# Interface edits in a minibinder against flagellar protein FlbT

The target is flagellar protein FlbT from Hydrogenophilales.

Target sequence: MPLRLTLRPREKFFLNGAVVVNGETRAELTLLNDAAILREKDILSEAAVDTVCKQVYFLVQLIYIDPRNLADYQAKLGEALAHVAQSIPAAMSDLEQIRVSISEGDYYHALKIARKLISIERELLDHAE

Starting binder sequence: SAFAIHAAYSGLSTEEYADSTVDELADRFERGIERGPRAALREARRVLNALEFLQSVHGEYLSPENLERIEEFKRRLRRAIRELAAQ

Predicted structure:
């Protein structure tokens, strides 16, 4: 199904290995087939990766934007998933869905679940304060 | 590489992006120190975790100068963690 994107002036986003910047005016794009896309709000930078759930998200992000190097990231993702399982046992179903999604090549779905994990972790850390 | 893509998104070379990442983490630790020993300990642990993860995932793309800077910062953080955790 086509994906429609509305871009703000000067908005940057990731598209299939390229960093794209919009021009001076609002633009509408329609993607007619599948592509790896990350909007600014979806990108987690290296400096922000300071918890294990953010490590999971970041590794899935890398797989999504650079799937040719999946093997390089899989062992590290497995380690990070194991740490989340120890820290947040209630997340086991979500962790399994991430593993399944990666095995099926559905990296965007895995990324959405990983974002949910960050929210759960944030709630837990906020309660501990 | 994915590291180069993130550098491009920031408008930086890969060496500049690595330095900027370390700068940001150093600023976080400094702000933690200013808030007190409990905050300093928390930020030191989180910043150390972020640096170790950066090296783990992107180490082969870091220049010798980047790595030297990171290793020096990690030593400072480990020392701070030992001292603050002992209180």
């Amino acid at each position: 199904m086509p994906l429609r994107l509305t871009l703000r002036p000067r908005e940057k986003f990731f598209l299939n290995g390229a960093v794209v910047v919009n021009g001076e005016t609002r633009a509408e794009l329609t993607l007619l087939n599948d592509a790896a896309i990350l909007r600014e709000k979806d990108i987690l930078s290296e400096a922000a990766v300071d918890t294990v759930c953010k490590q999971v998200y970041f590794l899935v992000q890398l797989i999504y934007i650079d799937p040719r190097n999946l093997a390089d990231y899989q062992a590290k993702l497995g380690e990070a998933l194991a740490h989340v399982a120890q820290s947040i046992p209630a997340a086991m179903s979500d962790l399994e869905q991430i593993r399944v999604s990666i095995s099926e090549g559905d990296y965007y779905h895995a990324l959405k679940i990983a974002r949910k994990l960050i929210s759960i972790e944030r709630e837990l850390l906020d309660h501990a304060e | 590489s994915a590291f180069a893509i993130h550098a491009a998104y920031s408008g930086l070379s890969t060496e500049e992006y690595a330095d900027s990442t370390v700068d940001e983490l150093a600023d976080r630790f400094e702000r933690g120190i200013e808030r007190g020993p409990r905050a300093a300990l928390r930020e030191a642990r989180r910043v150390l975790n972020a640096l170790e993860f950066l090296q783990s995932v992107h180490g082969e793309y870091l220049s010798p100068e980047n790595l030297e800077r990171i290793e020096e910062f990690k030593r400072r953080l480990r020392r701070a963690i030992r001292e603050l955790a002992a209180q």

All structures and outcomes described here come from computation, and none has been measured experimentally.

## Contacts along the binder's three helices

Variant 1 changes binder arginine 46 to lysine and phenylalanine 53 to leucine, both in helix 3. Arg46 forms a salt bridge with target Asp50, while Phe53 lies against target Val49, Gln55, Phe58 and Leu59. The modelled interaction gets much weaker than in the starting design, which remains the baseline. Lys46 hardly reaches Asp50, and Leu53 retains only target Phe58. Either loss could be responsible.

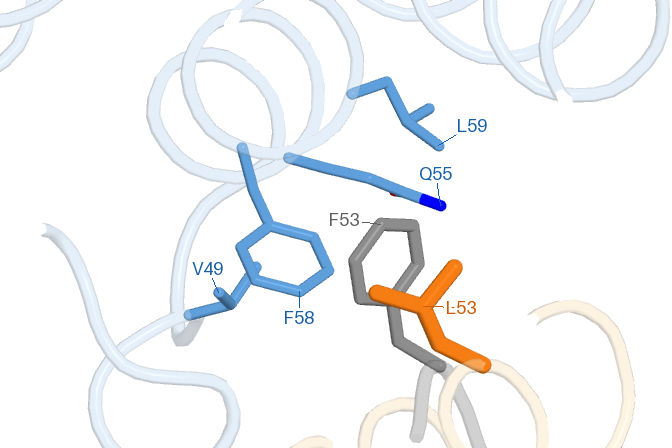
Binder phenylalanine 53 to leucine, with the old side chain gray, the new one orange, and target Val49, Gln55, Phe58 and Leu59 blue. Each close-up shows one of several predicted models, with close polar atoms joined by dashes; the text goes by what most predictions agree on, which may be fewer bonds.

Variant 2 changes alanine 2 to valine in helix 1 and arginine 28 to glutamine in helix 2. Ala2 touches target Leu62 and Ile65, and Arg28 pairs with target Asp50. The combination is computed to be strongly unfavorable. Val2 trades Ile65 for target Tyr73, and Gln28 hydrogen-bonds to the backbone of target Ala47. Losing the charge pair is a plausible cause, though it is not isolated.

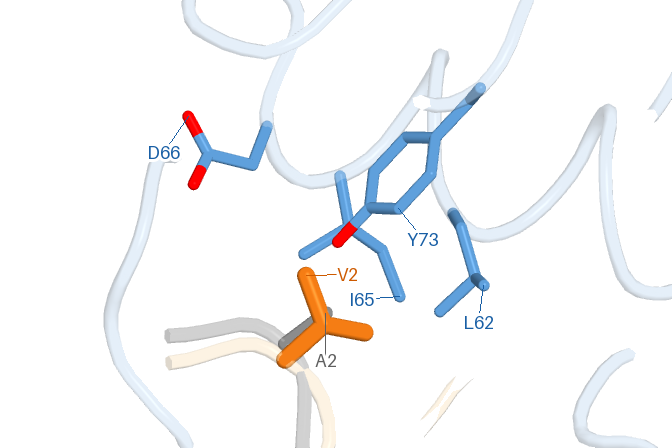
Binder alanine 2 to valine, with target Leu62, Ile65 and Tyr73.

Variant 3 changes alanine 2 to methionine, alanine 50 to leucine and phenylalanine 53 to tyrosine. The alanines touch target Leu62 and Ile65, and target Asp50, respectively, while Phe53 covers the patch around target Leu59. The modelled interaction weakens sharply, and the binder cannot be placed reliably. All three side chains grow, so crowding is possible.

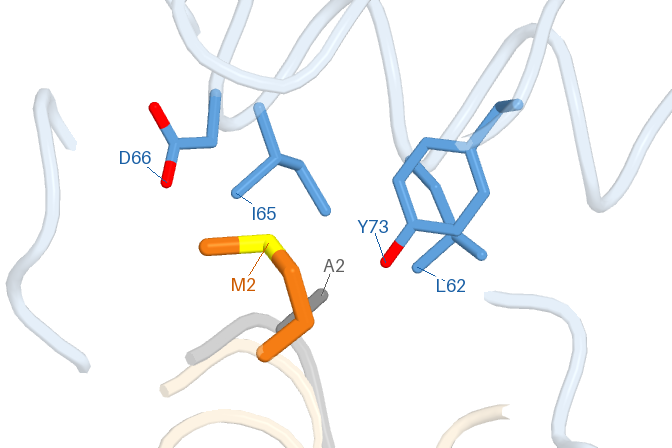
Binder alanine 2 to methionine, with target Leu62, Ile65 and Tyr73.

Variant 4 changes tyrosine 17 to phenylalanine, arginine 28 to glutamate and phenylalanine 53 to valine. Tyr17, in helix 2, hydrogen-bonds to target Glu46, Arg28 pairs with target Asp50, and Phe53 covers its largely nonpolar patch. This set is computed to be highly unfavorable, with no dependable binding geometry. Removing a hydroxyl, reversing a charge and shrinking a hydrophobic side chain could each contribute.

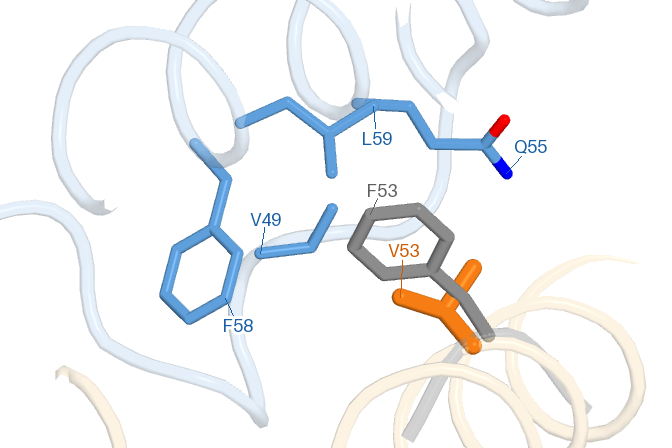
Binder phenylalanine 53 to valine, laid onto the baseline's pose, with target Val49, Gln55, Phe58 and Leu59.

## Around target Glu46 and Asp50

Variant 5 changes leucine 54 to asparagine in helix 3, where the leucine rests against target Glu46. The modelled interaction gets stronger, and this becomes the baseline. Asn54 keeps the contact and adds a hydrogen bond to the Glu46 backbone, although binder His6 loses its bond to that glutamate. A polar side chain probably suits this acidic neighbor better than a hydrocarbon does.

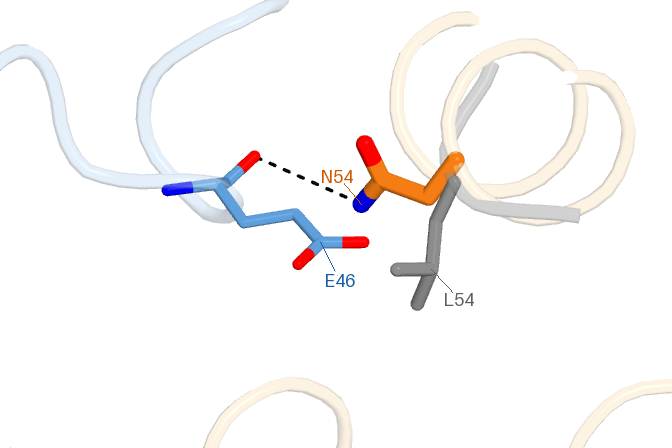
Binder leucine 54 to asparagine, with target Glu46.

Variant 6 changes glutamate 24 to aspartate, leucine 25 to alanine and arginine 46 to glutamine. Glu24 and Leu25, in helix 2, sit against target Ala47, and Arg46 touches target Asp50. Together the edits are computed to be very unfavorable. The shorter side chains make marginal contact at best, and binder Tyr17 loses its hydrogen bond to target Glu46. The binder's hold on this region appears to loosen.

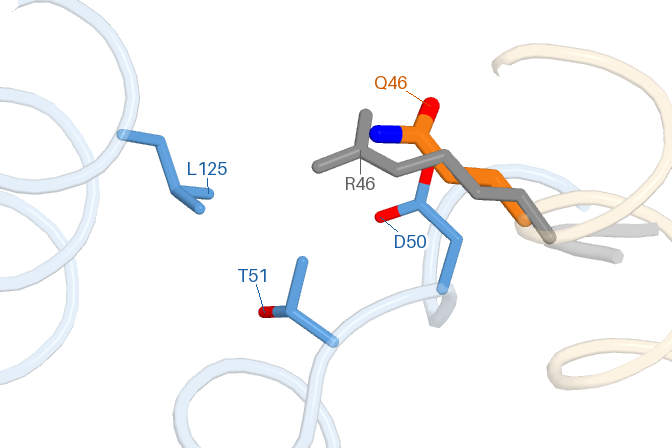
Binder arginine 46 to glutamine, with target Asp50, Thr51 and Leu125.

## Helix 1 and the surface around target Phe58

Variant 7 changes histidine 6 to phenylalanine and tyrosine 9 to leucine. His6 touches target Phe58 and hydrogen-bonds to target Gln61. Tyr9 contacts target Lys12, Phe13, Val19 and Ile43, with a backbone hydrogen bond to Lys12. The modelled interaction is essentially unchanged, so the baseline stays. Phe6 additionally reaches target Ile43, Leu62 and Ile65, and Leu9 keeps the tyrosine's neighbors. Broader packing may offset the loss of both hydrogen bonds and of the one from binder Tyr17.

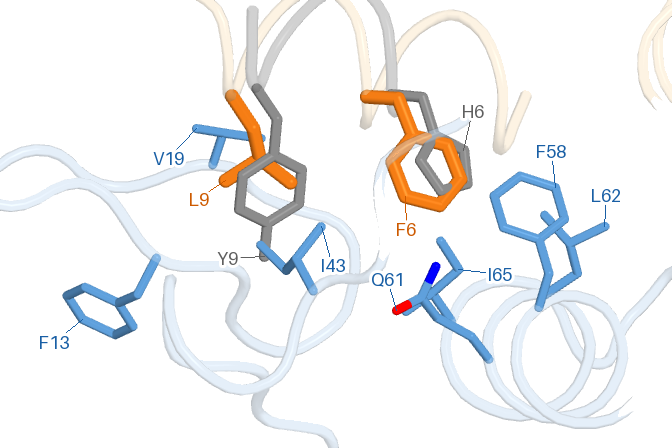
Binder histidine 6 to phenylalanine and tyrosine 9 to leucine, with target Val19, Ile43, Phe58 and Gln61.

Variant 8 changes isoleucine 5 to serine, asparagine 54 to arginine and histidine 58 to phenylalanine. Ile5 touches target Phe14, Asn54 and His58 hydrogen-bond to target Glu46, and His58 also meets target Phe58. The set is computed to be favorable, and all three edits carry forward. Arg54 forms a salt bridge with Glu46, and binder Phe58 lies against target Glu46, Phe58 and Leu62, while Ser5 only grazes the target. Charge pairing and nonpolar packing are likely contributors, but their shares are unknown.

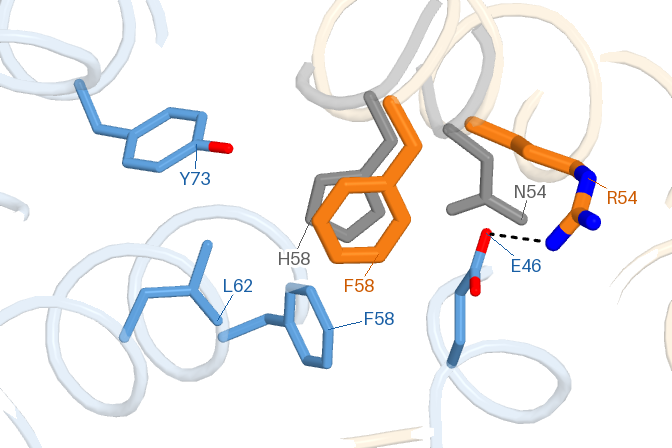
Binder asparagine 54 to arginine and histidine 58 to phenylalanine, with target Glu46, Phe58 and Leu62.

## Along helix 3

Variant 9 changes valine 57 to leucine. The valine touches target Tyr73 and shares a backbone hydrogen bond with it. The edit is computed to be neutral and is not kept. Leu57 reaches target Phe58 and Lys76 as well, but the hydrogen bond disappears, as does the contact of binder Phe58 with target Leu62. These gains and losses may cancel.

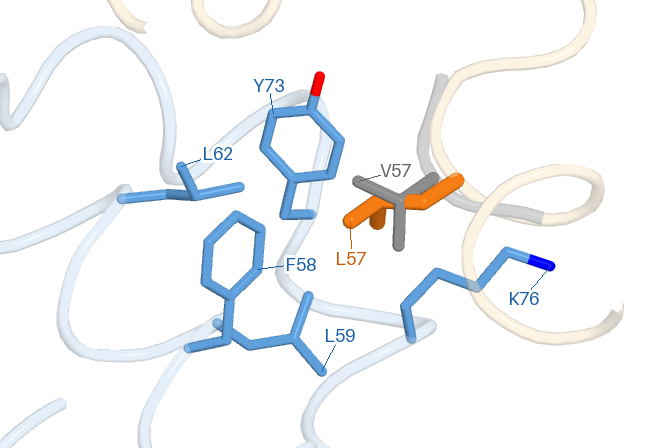
Binder valine 57 to leucine, with target Phe58, Tyr73 and Lys76.

Variant 10 changes alanine 50 to leucine, at a position touching target Asp50. The modelled interaction gets weaker. Leu50 also meets target Ala47 and Val49, while binder Thr21 loses Ala47. The added bulk may crowd this region despite making more contact, which would also fit variant 3.

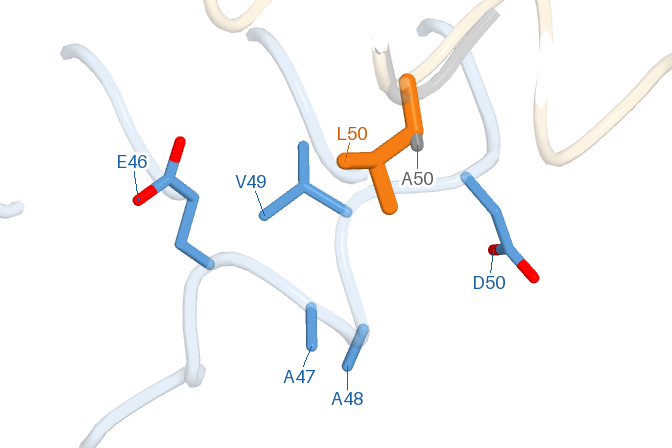
Binder alanine 50 to leucine, with target Ala47, Val49 and Asp50.

Variant 11 changes arginine 42 to threonine, where the arginine just brushes target Glu129. There is little change in the modelled interaction, and the baseline stands. Thr42 makes no lasting contact, suggesting that this peripheral position contributes little.

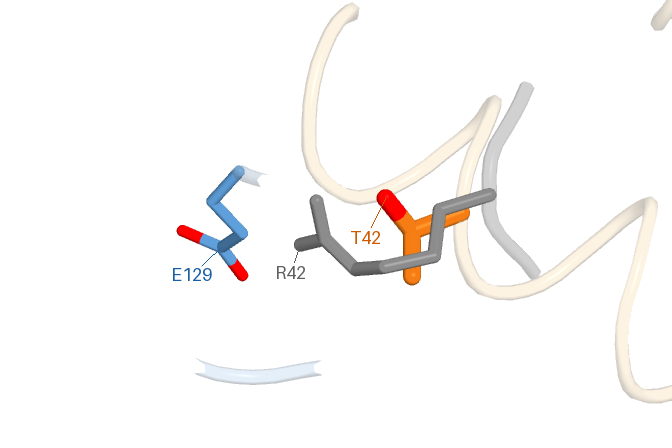
Binder arginine 42 to threonine, with target Glu129.

Variant 12 changes asparagine 49 to leucine and valine 57 to isoleucine. Asn49 touches target Asp50, and Val57 has its packing and backbone hydrogen bond with target Tyr73. The modelled interaction gets stronger, making this pair part of the baseline. Leu49 extends to target Thr51 and Gln55. Ile57, which shares valine's branching near the backbone, adds target Phe58 while keeping the bond that leucine lost. Fuller packing at either position could explain the gain.

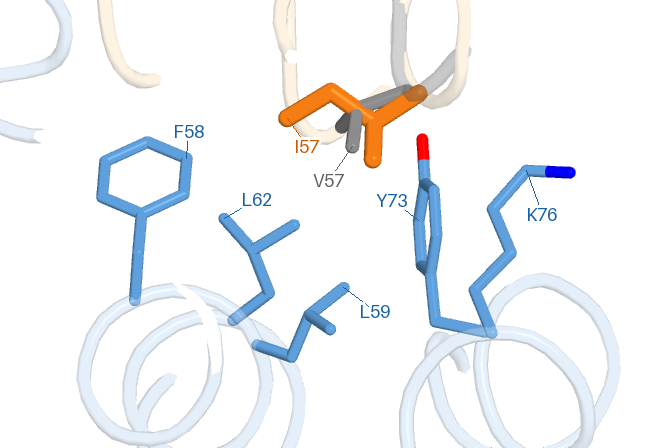
Binder valine 57 to isoleucine, with target Phe58 and Tyr73.

## The target's Glu46 to Asp50 stretch and its neighbors

Variant 13 changes arginine 28 to glutamate and arginine 54 to aspartate. These arginines form salt bridges with target Asp50 and Glu46, respectively. The pair is computed to be strongly unfavorable, and no reliable placement emerges. Repulsion is the likely reason, since both edits would set an acid opposite an acid.

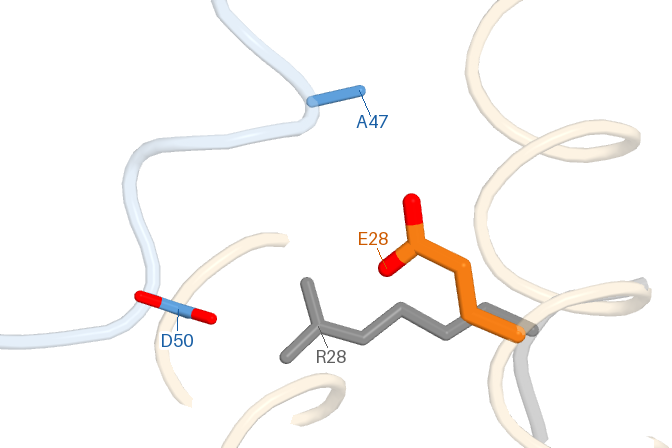
Binder arginine 28 to glutamate, laid onto the baseline's pose, with target Ala47 and Asp50.

Variant 14 changes glutamate 24 to aspartate, shortening a side chain that rests on target Ala47. The modelled interaction stays about the same, and the edit is not retained. Asp24 has no persistent contact, so this one seems dispensable. The decline in variant 6 therefore probably owes more to the other edits there.

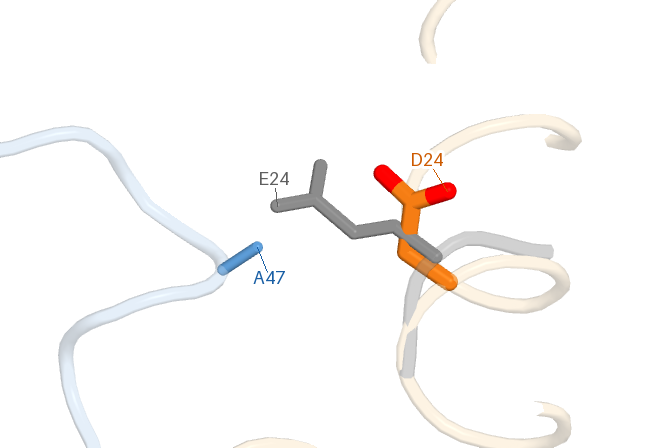
Binder glutamate 24 to aspartate, with target Ala47.

Variant 15 changes leucine 25 to glutamine, leucine 49 to phenylalanine and phenylalanine 58 to tyrosine. Leu25 touches target Ala47, Leu49 touches target Asp50, Thr51 and Gln55, and binder Phe58 meets target Glu46, Phe58 and Leu62. The modelled interaction becomes far weaker. Gln25 hydrogen-bonds to the Ala47 backbone and Phe49 adds target Val52, but Tyr58 keeps only Glu46, and binder Ile57 loses its backbone bond. Lost hydrophobic packing may outweigh the additions.

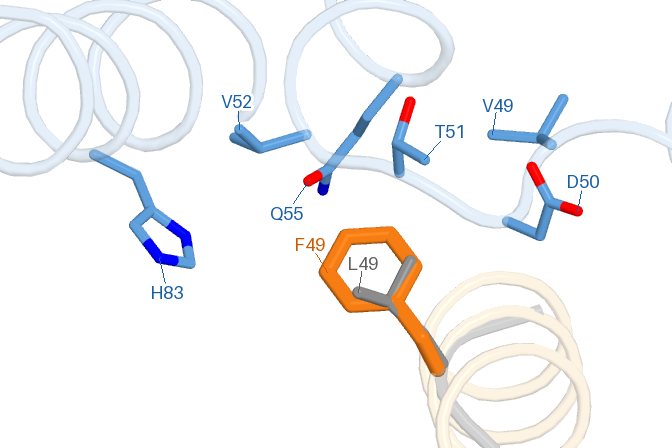
Binder leucine 49 to phenylalanine, with target Asp50, Thr51, Val52 and Gln55.

Variant 16 changes leucine 25 to proline and isoleucine 57 to methionine. Leu25 rests on target Ala47, and Ile57 on target Phe58 and Tyr73. The result is computed to be highly unfavorable. Met57 adds target Leu59 and Lys76 but loses the backbone bond to Tyr73, while binder Thr21, Glu24 and Pro25 all lose Ala47. Proline may distort helix 2, though the edits are not separated.

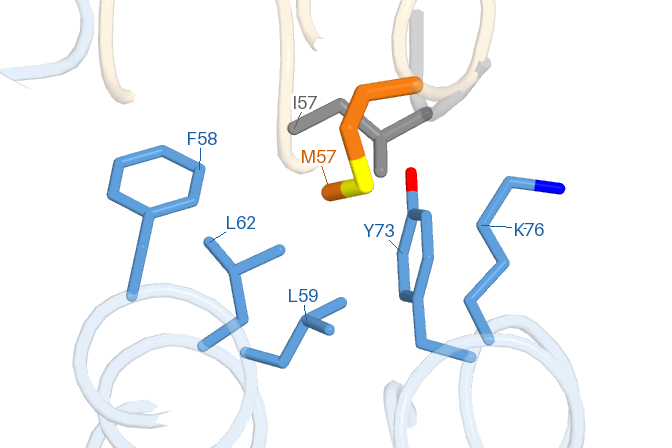
Binder isoleucine 57 to methionine, with target Phe58, Leu59, Tyr73 and Lys76.

## The resulting interface

The best design is variant 12, which differs from the start by Ser5, Leu49, Arg54, Ile57 and Phe58. Its modelled interaction is much stronger than the starting design's, and its interface is predicted with confidence.

Final binder sequence: SAFASHAAYSGLSTEEYADSTVDELADRFERGIERGPRAALREARRVLLALEFRQSIFGEYLSPENLERIEEFKRRLRRAIRELAAQ

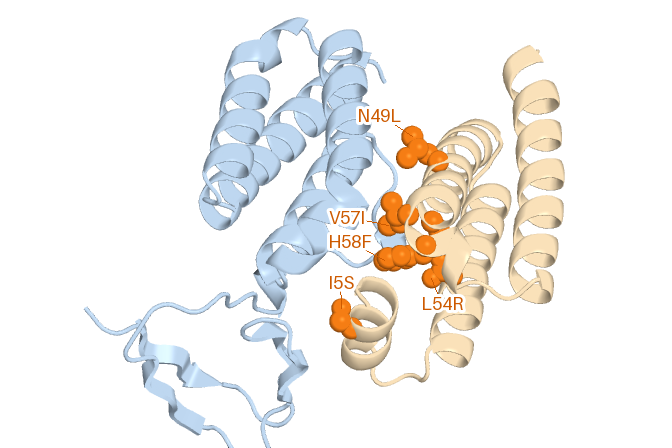
The final complex, with the target pale blue, the binder pale orange, and side chains that differ from the start as orange spheres.

The predictions favor positive or polar partners for the target's acidic residues. Binder Arg28 and Arg46 pair with target Asp50, while binder Arg54 and Tyr17 engage target Glu46.

Beside these, they favor fitted hydrophobic side chains: binder Phe53, Ile57 and Phe58 around target Phe58, binder Leu49 against target Thr51 and Gln55, and binder Leu25 on target Ala47. Every variant replacing Leu25, Arg28, Arg46 or Phe53 is computed to be much less favorable, although each carries other edits too. Binder His6 and Tyr9 supply the main contacts of helix 1 and tolerate joint hydrophobic replacement, while positions 24 and 42 appear permissive.

The predictions argue against acids at binder positions 28 and 54 and against leucine's bulk at position 50. With less certainty, they also disfavor proline at 25 and tyrosine at 58.